The target is a response regulator receiver protein from Cyclobacterium.

Target sequence: MEKVKNTTVVFVDDDRVQHMINKRILEKLKLKLDVYFFHNPLEALSWLSENYVDVILLDINMPEMDGWTFLGQMKAKGIKGDVKMLTASLDPEDLEKSKMFDQISSILIKPIKEEDYLKFLTN

Starting antibody Fv, numbered sequentially along each chain: VH: QVQLQESGPGLVKPSQTLSLTCSFSGFSLSDVKVWVGWIRQPSGKGLEWLAHINSLGIPTYNPSLKSRLTISKDTSKNQVSLKITSVTAADTAVYFCARGDTETQTIVSWGQGTLVTVSS VL: DIQMTQSTSSLSASVGDRVTITCRASQSIRDRLNWYQQKPGKAVKLLIYWANKLYSGVPSRFSGSGSGTDYTLTISSLQQEDFATYFCQQGYRSPRTFGQGTKLEIK

Modelled complex:
């Protein structure tokens, strides 16, 4: 039996309360995850340039560097990973922008629930 | 064609600062998918990654050596420099300059290396 | 740090032999395993990246395999120019770390 691999998940969201909430939800699920939280998008880009990642949960609305600019930087640097965009509410403009990036698999409305996590982290 | 050439002092006394320069051609460090950095091979040991610097001038250091390392670039001269402070005999090694690919996270081009000996 | 172990430091073989060199990581590295060739007085060359992808210009007699923690480099029919030292390296987590090397020598 091969050893089960941990899924690497990166959160990029400037809201530290969201990090605490999501950390608690993920711990409750007892999935085999390596989870990293970044409130500073430049630190996230630096880390992603050096490390393997499976899933990136990326907030659209961040001060200084929004999620779309962050994606542009990822693309320019050749950073790989499956991106799920996070938003408080779905804006038609955000839907159109999402079509410009092959790495975006979905847009999730905050707060992310246990059932959402189970959907994309287990199958 | 890609070329990387290391330049160094050959011999350095203990406690001094080791300075290395890499001159390269055939690519540009303005490319965001490229880094240039340093790997060393101590005698009788394997390879050890030291540091690299990307197109934005952002360095990445091996945590075990970070306090003694400074990497910098001179884009107009196509050069990257490494300083290692407070050297000891353990720093005796062949030092390689290398070009990395951030997309594959591989070391795609290496210089031939330059030997630096730390001795009294 | 992720330790990379090449348990065989030296291996003797003859031209035409099939040679296998092994590498083990201290944890799963998700196929982010690279192989390099080092010859005295020459620049180190990338051979294989992401466990099994052949780098441009590398002869097809070189191949890589493995997953998780266990990886191999295979030379299907050894040539005179293949006598060298071979290193594995993981690109999964910073800092980048290398195996100790396997020297391939003429029998």

All structures and binding effects here come from computation, not from measurement.

## Heavy T102A and light Y92V

The first mutant, heavy T102A with light Y92V, ranks far below the starting design. Heavy Thr102 originally hydrogen-bonds to the backbone of target Lys77, while light Tyr92 lies against target Tyr52. Alanine has no hydroxyl and valine no ring, so either swap could hurt, but the mutant yields no reliable structure to check.

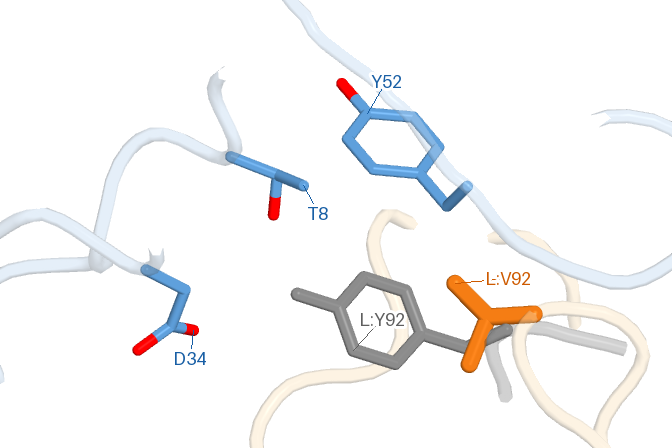
Light Y92V is overlaid on the starting pose near target Thr8, Asp34 and Tyr52, with the old side chain gray, the new one orange and the target blue. In every panel, a dashed line is a polar contact in that particular model; only those that persist from model to model count as bonds in the text.

## Heavy K33R

Heavy K33R is a better predicted binder than the start and becomes the current lead. Arginine keeps the positive charge and rests against target Lys77, just as lysine does. Elsewhere, light Arg96 loses its salt bridge to target Glu50, so the contacts don't explain the gain.

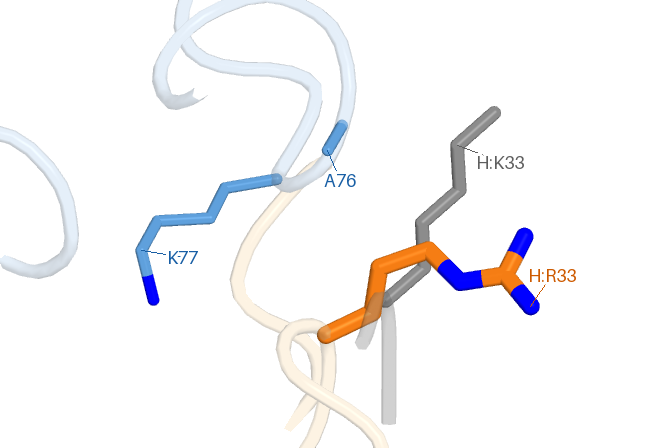
Heavy K33R is shown with target Ala76 and Lys77.

## Heavy T60I and light Y92F

Adding heavy T60I and light Y92F is predicted to strengthen binding, and both carry forward. Heavy Ile60 gives up a hydrogen bond to target Glu50 but still touches it, and light Arg96 regains its salt bridge there. Light Phe92 loses the hydrogen bond to target Thr8 while keeping its packing and backbone hydrogen bond with target Tyr52. Both hydroxyls seem dispensable, though neither swap can take the credit alone.

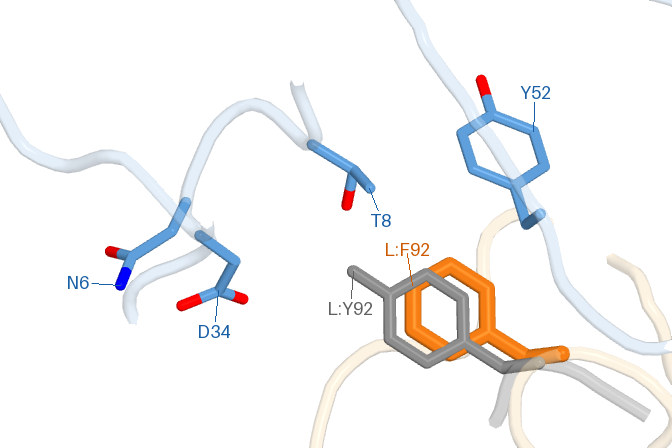
Light Y92F is shown with target Asn6, Thr8, Asp34 and Tyr52.

## Light R30K

Light R30K scores about level with the current lead and is set aside. Lysine keeps the salt bridge to target Asp54 and avoids arginine's close approach to the positive charge of target Lys5, but loses a hydrogen bond to target Tyr52. These effects, along with some shifts in heavy-chain contacts, may cancel out.

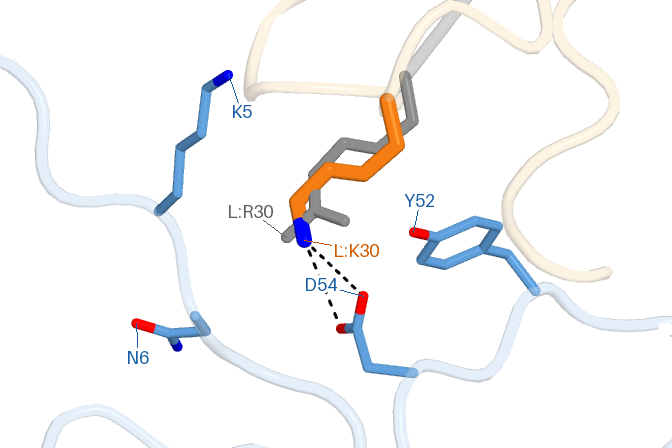
Light R30K appears among target Lys5, Asn6, Tyr52 and Asp54.

## Heavy T102P and light R93Q

Heavy T102P with light R93Q is a much poorer predicted binder, with no dependable placement on the target. In the current lead, light Arg93 lies along target Trp47 and Asn51 and hydrogen-bonds to target Thr8 and the Tyr52 backbone. The shorter glutamine may not span that patch. Proline, meanwhile, removes heavy Thr102's hydroxyl and could distort CDR-H3.

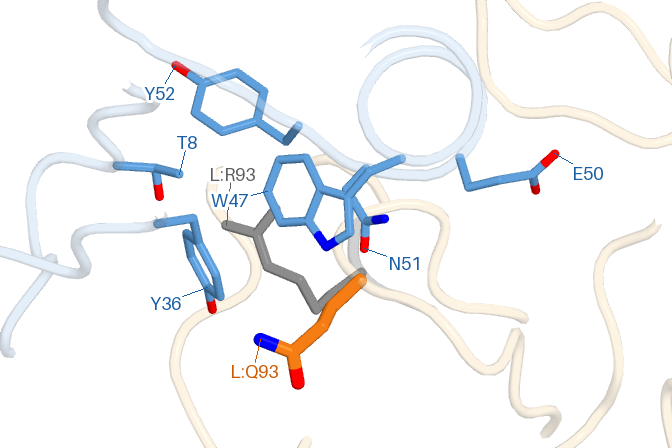
Light R93Q is drawn with target residues including Thr8, Trp47, Asn51 and Tyr52.

## Heavy I58N

The single swap heavy I58N ranks far lower than the current lead. Heavy Ile58, in CDR-H2, sits against Ser46 on a target helix. A polar asparagine may spoil that packing or alter the loop's shape, though the mutant's modelled complex is too uncertain to say.

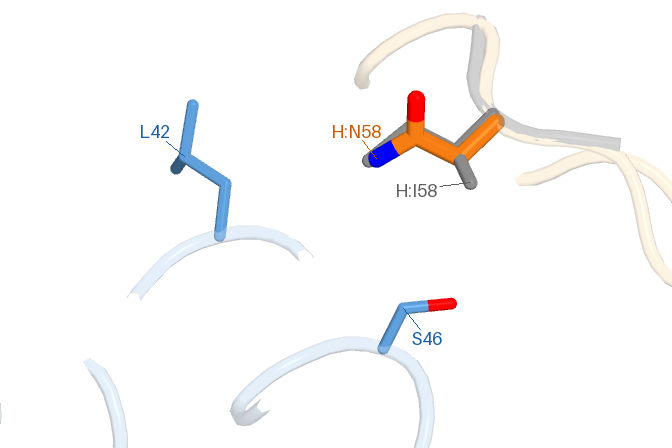
Heavy I58N is overlaid on the current lead's pose beside target Leu42 and Ser46.

## Heavy V32A

Heavy V32A scores above the current lead and replaces it. In CDR-H1, alanine still touches target Ala76 and keeps a backbone hydrogen bond to target Lys77, but no longer packs against that lysine. Heavy Ser55 now hydrogen-bonds to it, and heavy Leu56 settles against it. The smaller side chain may give CDR-H2 room to engage.

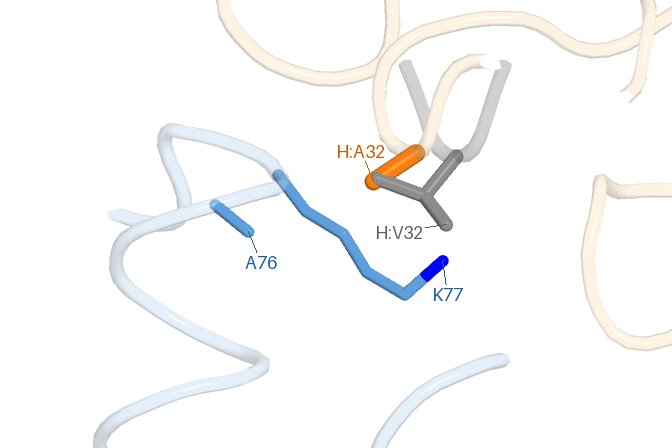
Heavy V32A is shown next to target Ala76 and Lys77.

## Heavy T102Y and light R32F

Together, heavy T102Y and light R32F are predicted to weaken binding sharply. Heavy Tyr102 hydrogen-bonds to target Glu50 instead of the Lys77 backbone, and heavy Ala32, Ser55 and Leu56 also lose their links to target Lys77. Light Phe32 touches target Tyr52, as arginine does. The bulky tyrosine may be displacing the heavy loops, but the paired swaps leave the cause open.

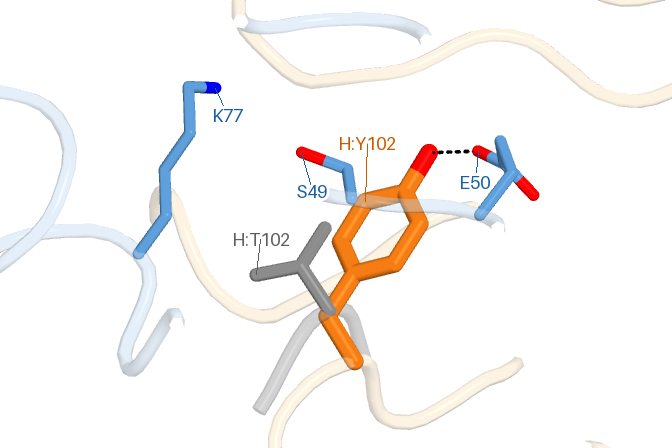
Heavy T102Y is drawn with target Ser49, Glu50 and Lys77.

## Heavy A32Y

Heavy A32Y is far inferior by the score. Tyrosine still reaches target Ala76, but its backbone hydrogen bond to target Lys77 disappears, as do contacts with that lysine from heavy Ser55, Leu56 and Glu103. Alanine outranks both valine and tyrosine, which suggests that space here is tight.

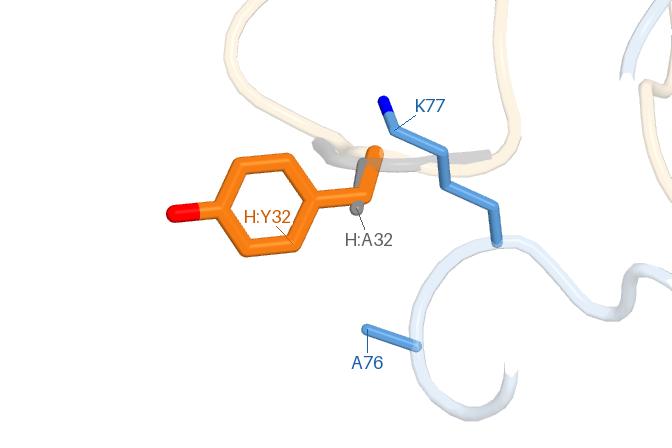
Heavy A32Y appears beside target Ala76 and Lys77.

## Light F92L

With light F92L, the design ranks lower, so phenylalanine stays. Leucine preserves both the backbone hydrogen bond and the packing with target Tyr52, leaving no lost contact to blame. A flat ring may simply fit this CDR-L3 position better than a branched side chain.

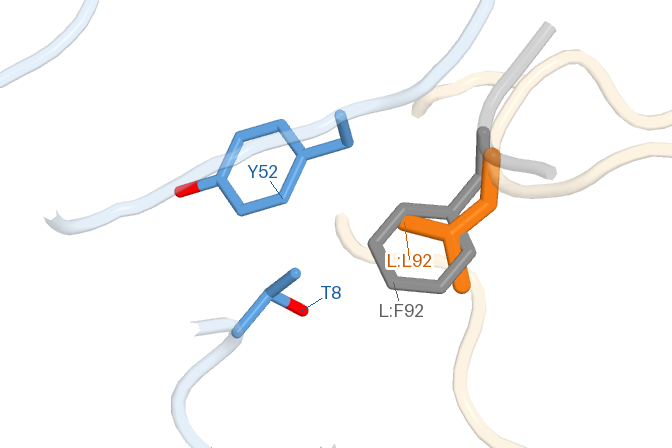
Light F92L is shown with target Thr8 and Tyr52.

## Heavy N54Q/T102H

Heavy N54Q/T102H leaves predicted binding about unchanged and is not kept. Where heavy Asn54 only grazes target Ser46, the longer glutamine hydrogen-bonds to target Ser49 and Glu50. Heavy His102 bonds to the backbone of target Ser49 instead of Lys77, and that lysine also loses its hydrogen bonds to heavy Ala32 and Ser55. Gains on one patch seem to offset losses on the other.

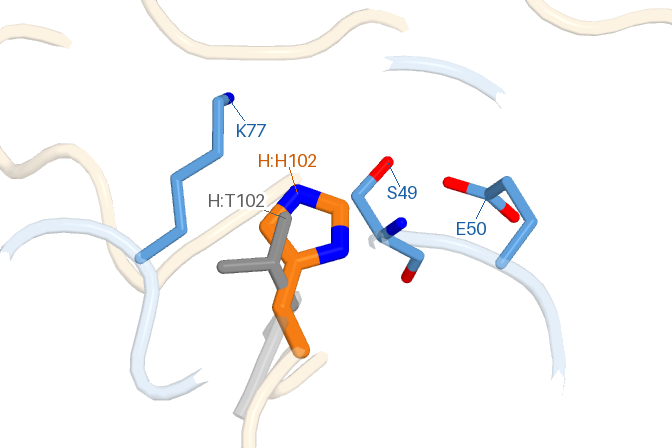
Heavy T102H is shown with target Ser49, Glu50 and Lys77.

## Light R32Y

Light R32Y roughly ties with the current lead, which stays in place. Tyrosine lies against target Tyr52 just as arginine does, suggesting that this contact needs no positive charge. Elsewhere, heavy Gln105 loses hydrogen bonds to the target backbone and heavy Ala32 gains contact with target Lys77, to little net effect.

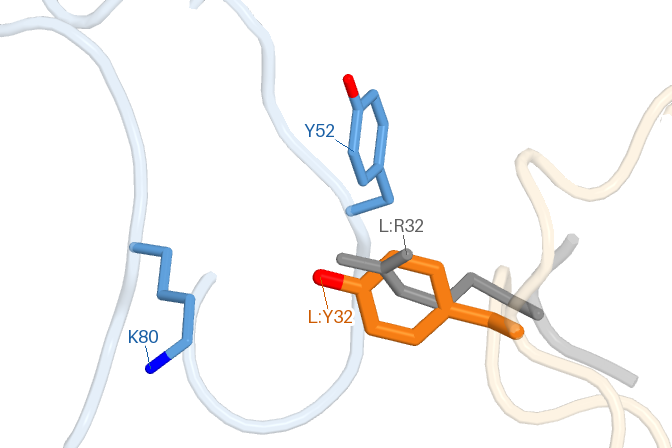
Light R32Y is drawn with target Tyr52 and Lys80.

## Heavy T106S and light R30K

The mutant combining heavy T106S and light R30K ranks higher and becomes the current lead. Neither threonine nor serine at heavy 106 makes lasting contact with the target. Light Lys30 keeps the salt bridge to target Asp54 and no longer crowds target Lys5, though it loses hydrogen bonds to target Asn6 and Tyr52. Heavy Leu56 also gains contact with target Leu45 and Ser46. Less charge repulsion could help, but R30K alone was neutral in an earlier lead, so an indirect effect of T106S or the changed background may matter.

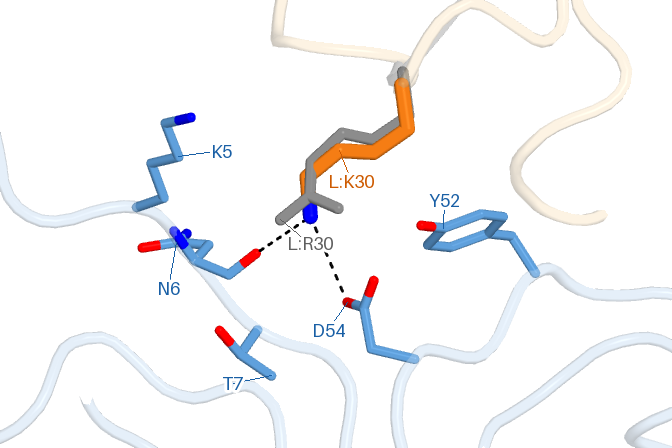
Light R30K is shown among target Lys5, Asn6, Thr7, Tyr52 and Asp54.

## Heavy Q105N and light K30Y

Heavy Q105N plus light K30Y scores far below the current lead and gives no trustworthy complex. Heavy Gln105 normally reaches the backbone of target Ser49 and rests on target Glu50, and asparagine may be too short for this. Tyrosine at light 30 cannot form the salt bridge to target Asp54. Either loss could contribute.

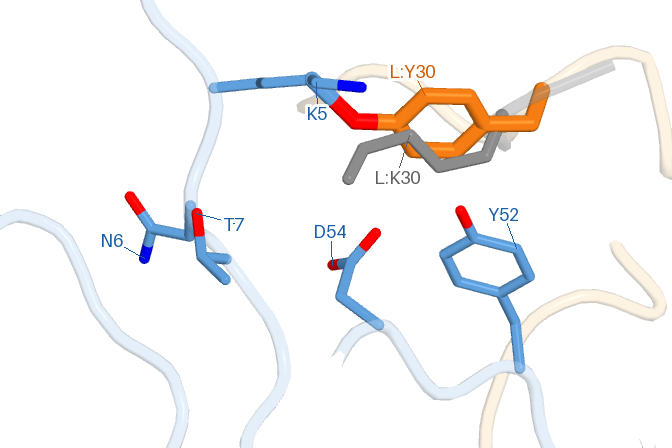
Light K30Y appears with target Lys5, Asn6, Thr7, Tyr52 and Asp54.

## Heavy S55R and light R32Y

Pairing heavy S55R with light R32Y makes a far poorer predicted binder, whose position on the target is uncertain. In the current lead, heavy Ser55 hydrogen-bonds to target Lys77 through both backbone and side chain. Arginine would bring bulk and a like charge to that lysine. It is the likelier culprit, since R32Y alone changed little earlier.

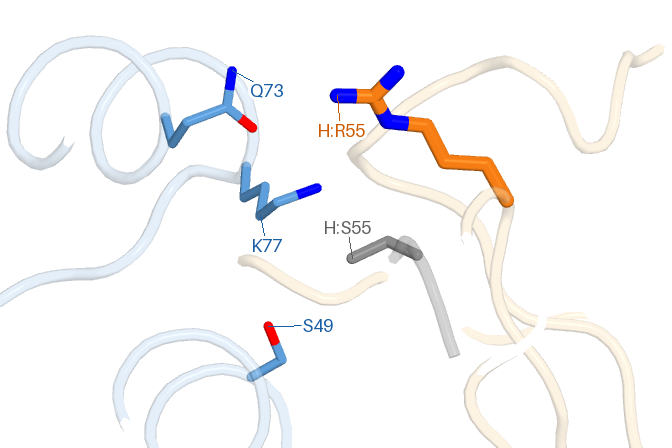
Heavy S55R is overlaid on the current lead's pose near target Ser49, Gln73 and Lys77.

## Heavy T102H and light R93Y

Heavy T102H with light R93Y is predicted to weaken binding greatly, and no convincing bound structure emerges. Histidine replaces a threonine that touches target Ser49, a swap tolerated earlier alongside heavy N54Q. Suspicion therefore falls on light Tyr93, whose rigid ring probably cannot reproduce arginine's hydrogen bonds to target Thr8 and the Tyr52 backbone.

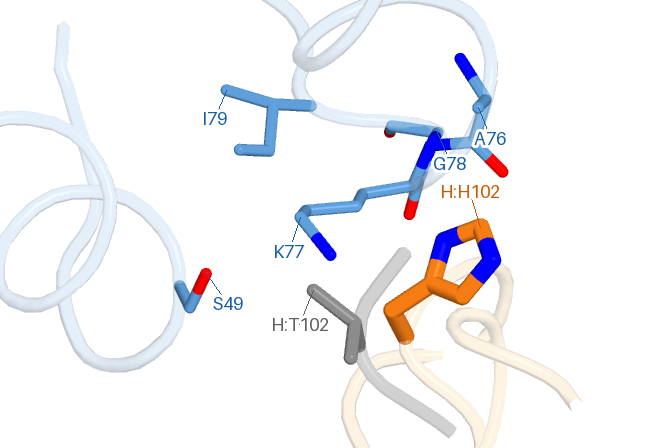
Heavy T102H is overlaid on the current lead's pose near target Ser49 and Ala76 through Ile79.

## What the predictions favor

The best design carries heavy V32A/K33R/T60I/T106S and light R30K/Y92F. It ranks far above the start, and its interface is modelled with confidence.

Final sequence: VH: QVQLQESGPGLVKPSQTLSLTCSFSGFSLSDARVWVGWIRQPSGKGLEWLAHINSLGIPIYNPSLKSRLTISKDTSKNQVSLKITSVTAADTAVYFCARGDTETQSIVSWGQGTLVTVSS VL: DIQMTQSTSSLSASVGDRVTITCRASQSIKDRLNWYQQKPGKAVKLLIYWANKLYSGVPSRFSGSGSGTDYTLTISSLQQEDFATYFCQQGFRSPRTFGQGTKLEIK

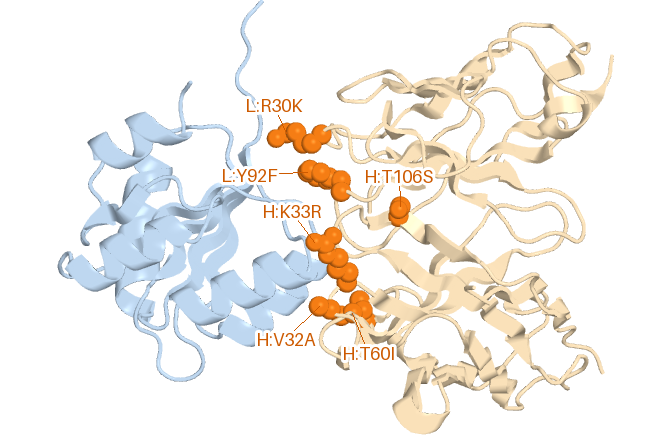
The final complex shows the target in pale blue and the binder in pale orange, with side chains changed from the start as orange spheres.

Around target Ala76 and Lys77, the predictions favor a small side chain at heavy 32 and arginine over lysine at heavy 33, both supported by single swaps. The small, polar heavy Ser55 and the hydrophobic heavy Leu56 also engage that lysine, while heavy Glu103 pairs with target Lys80. Target Glu50 takes hydrogen bonds from heavy His52 and Asn54, packing from heavy Ile60 and Gln105, and a salt bridge from light Arg96.

Around target Tyr52, the favored arrangement is an aromatic ring at light 92, arginine's long reach and hydrogen bonds at light 93, and a positive charge at light 30 facing target Asp54. Light 32 accepts either arginine or tyrosine.

The predictions argue most directly against bulk at heavy 32, asparagine at heavy 58 and leucine at light 92. On the weaker evidence of paired swaps, they also discourage arginine at heavy 55, replacing light Arg93, shortening heavy Gln105 while removing the charge at light 30, and trading heavy Thr102 for alanine, proline or tyrosine.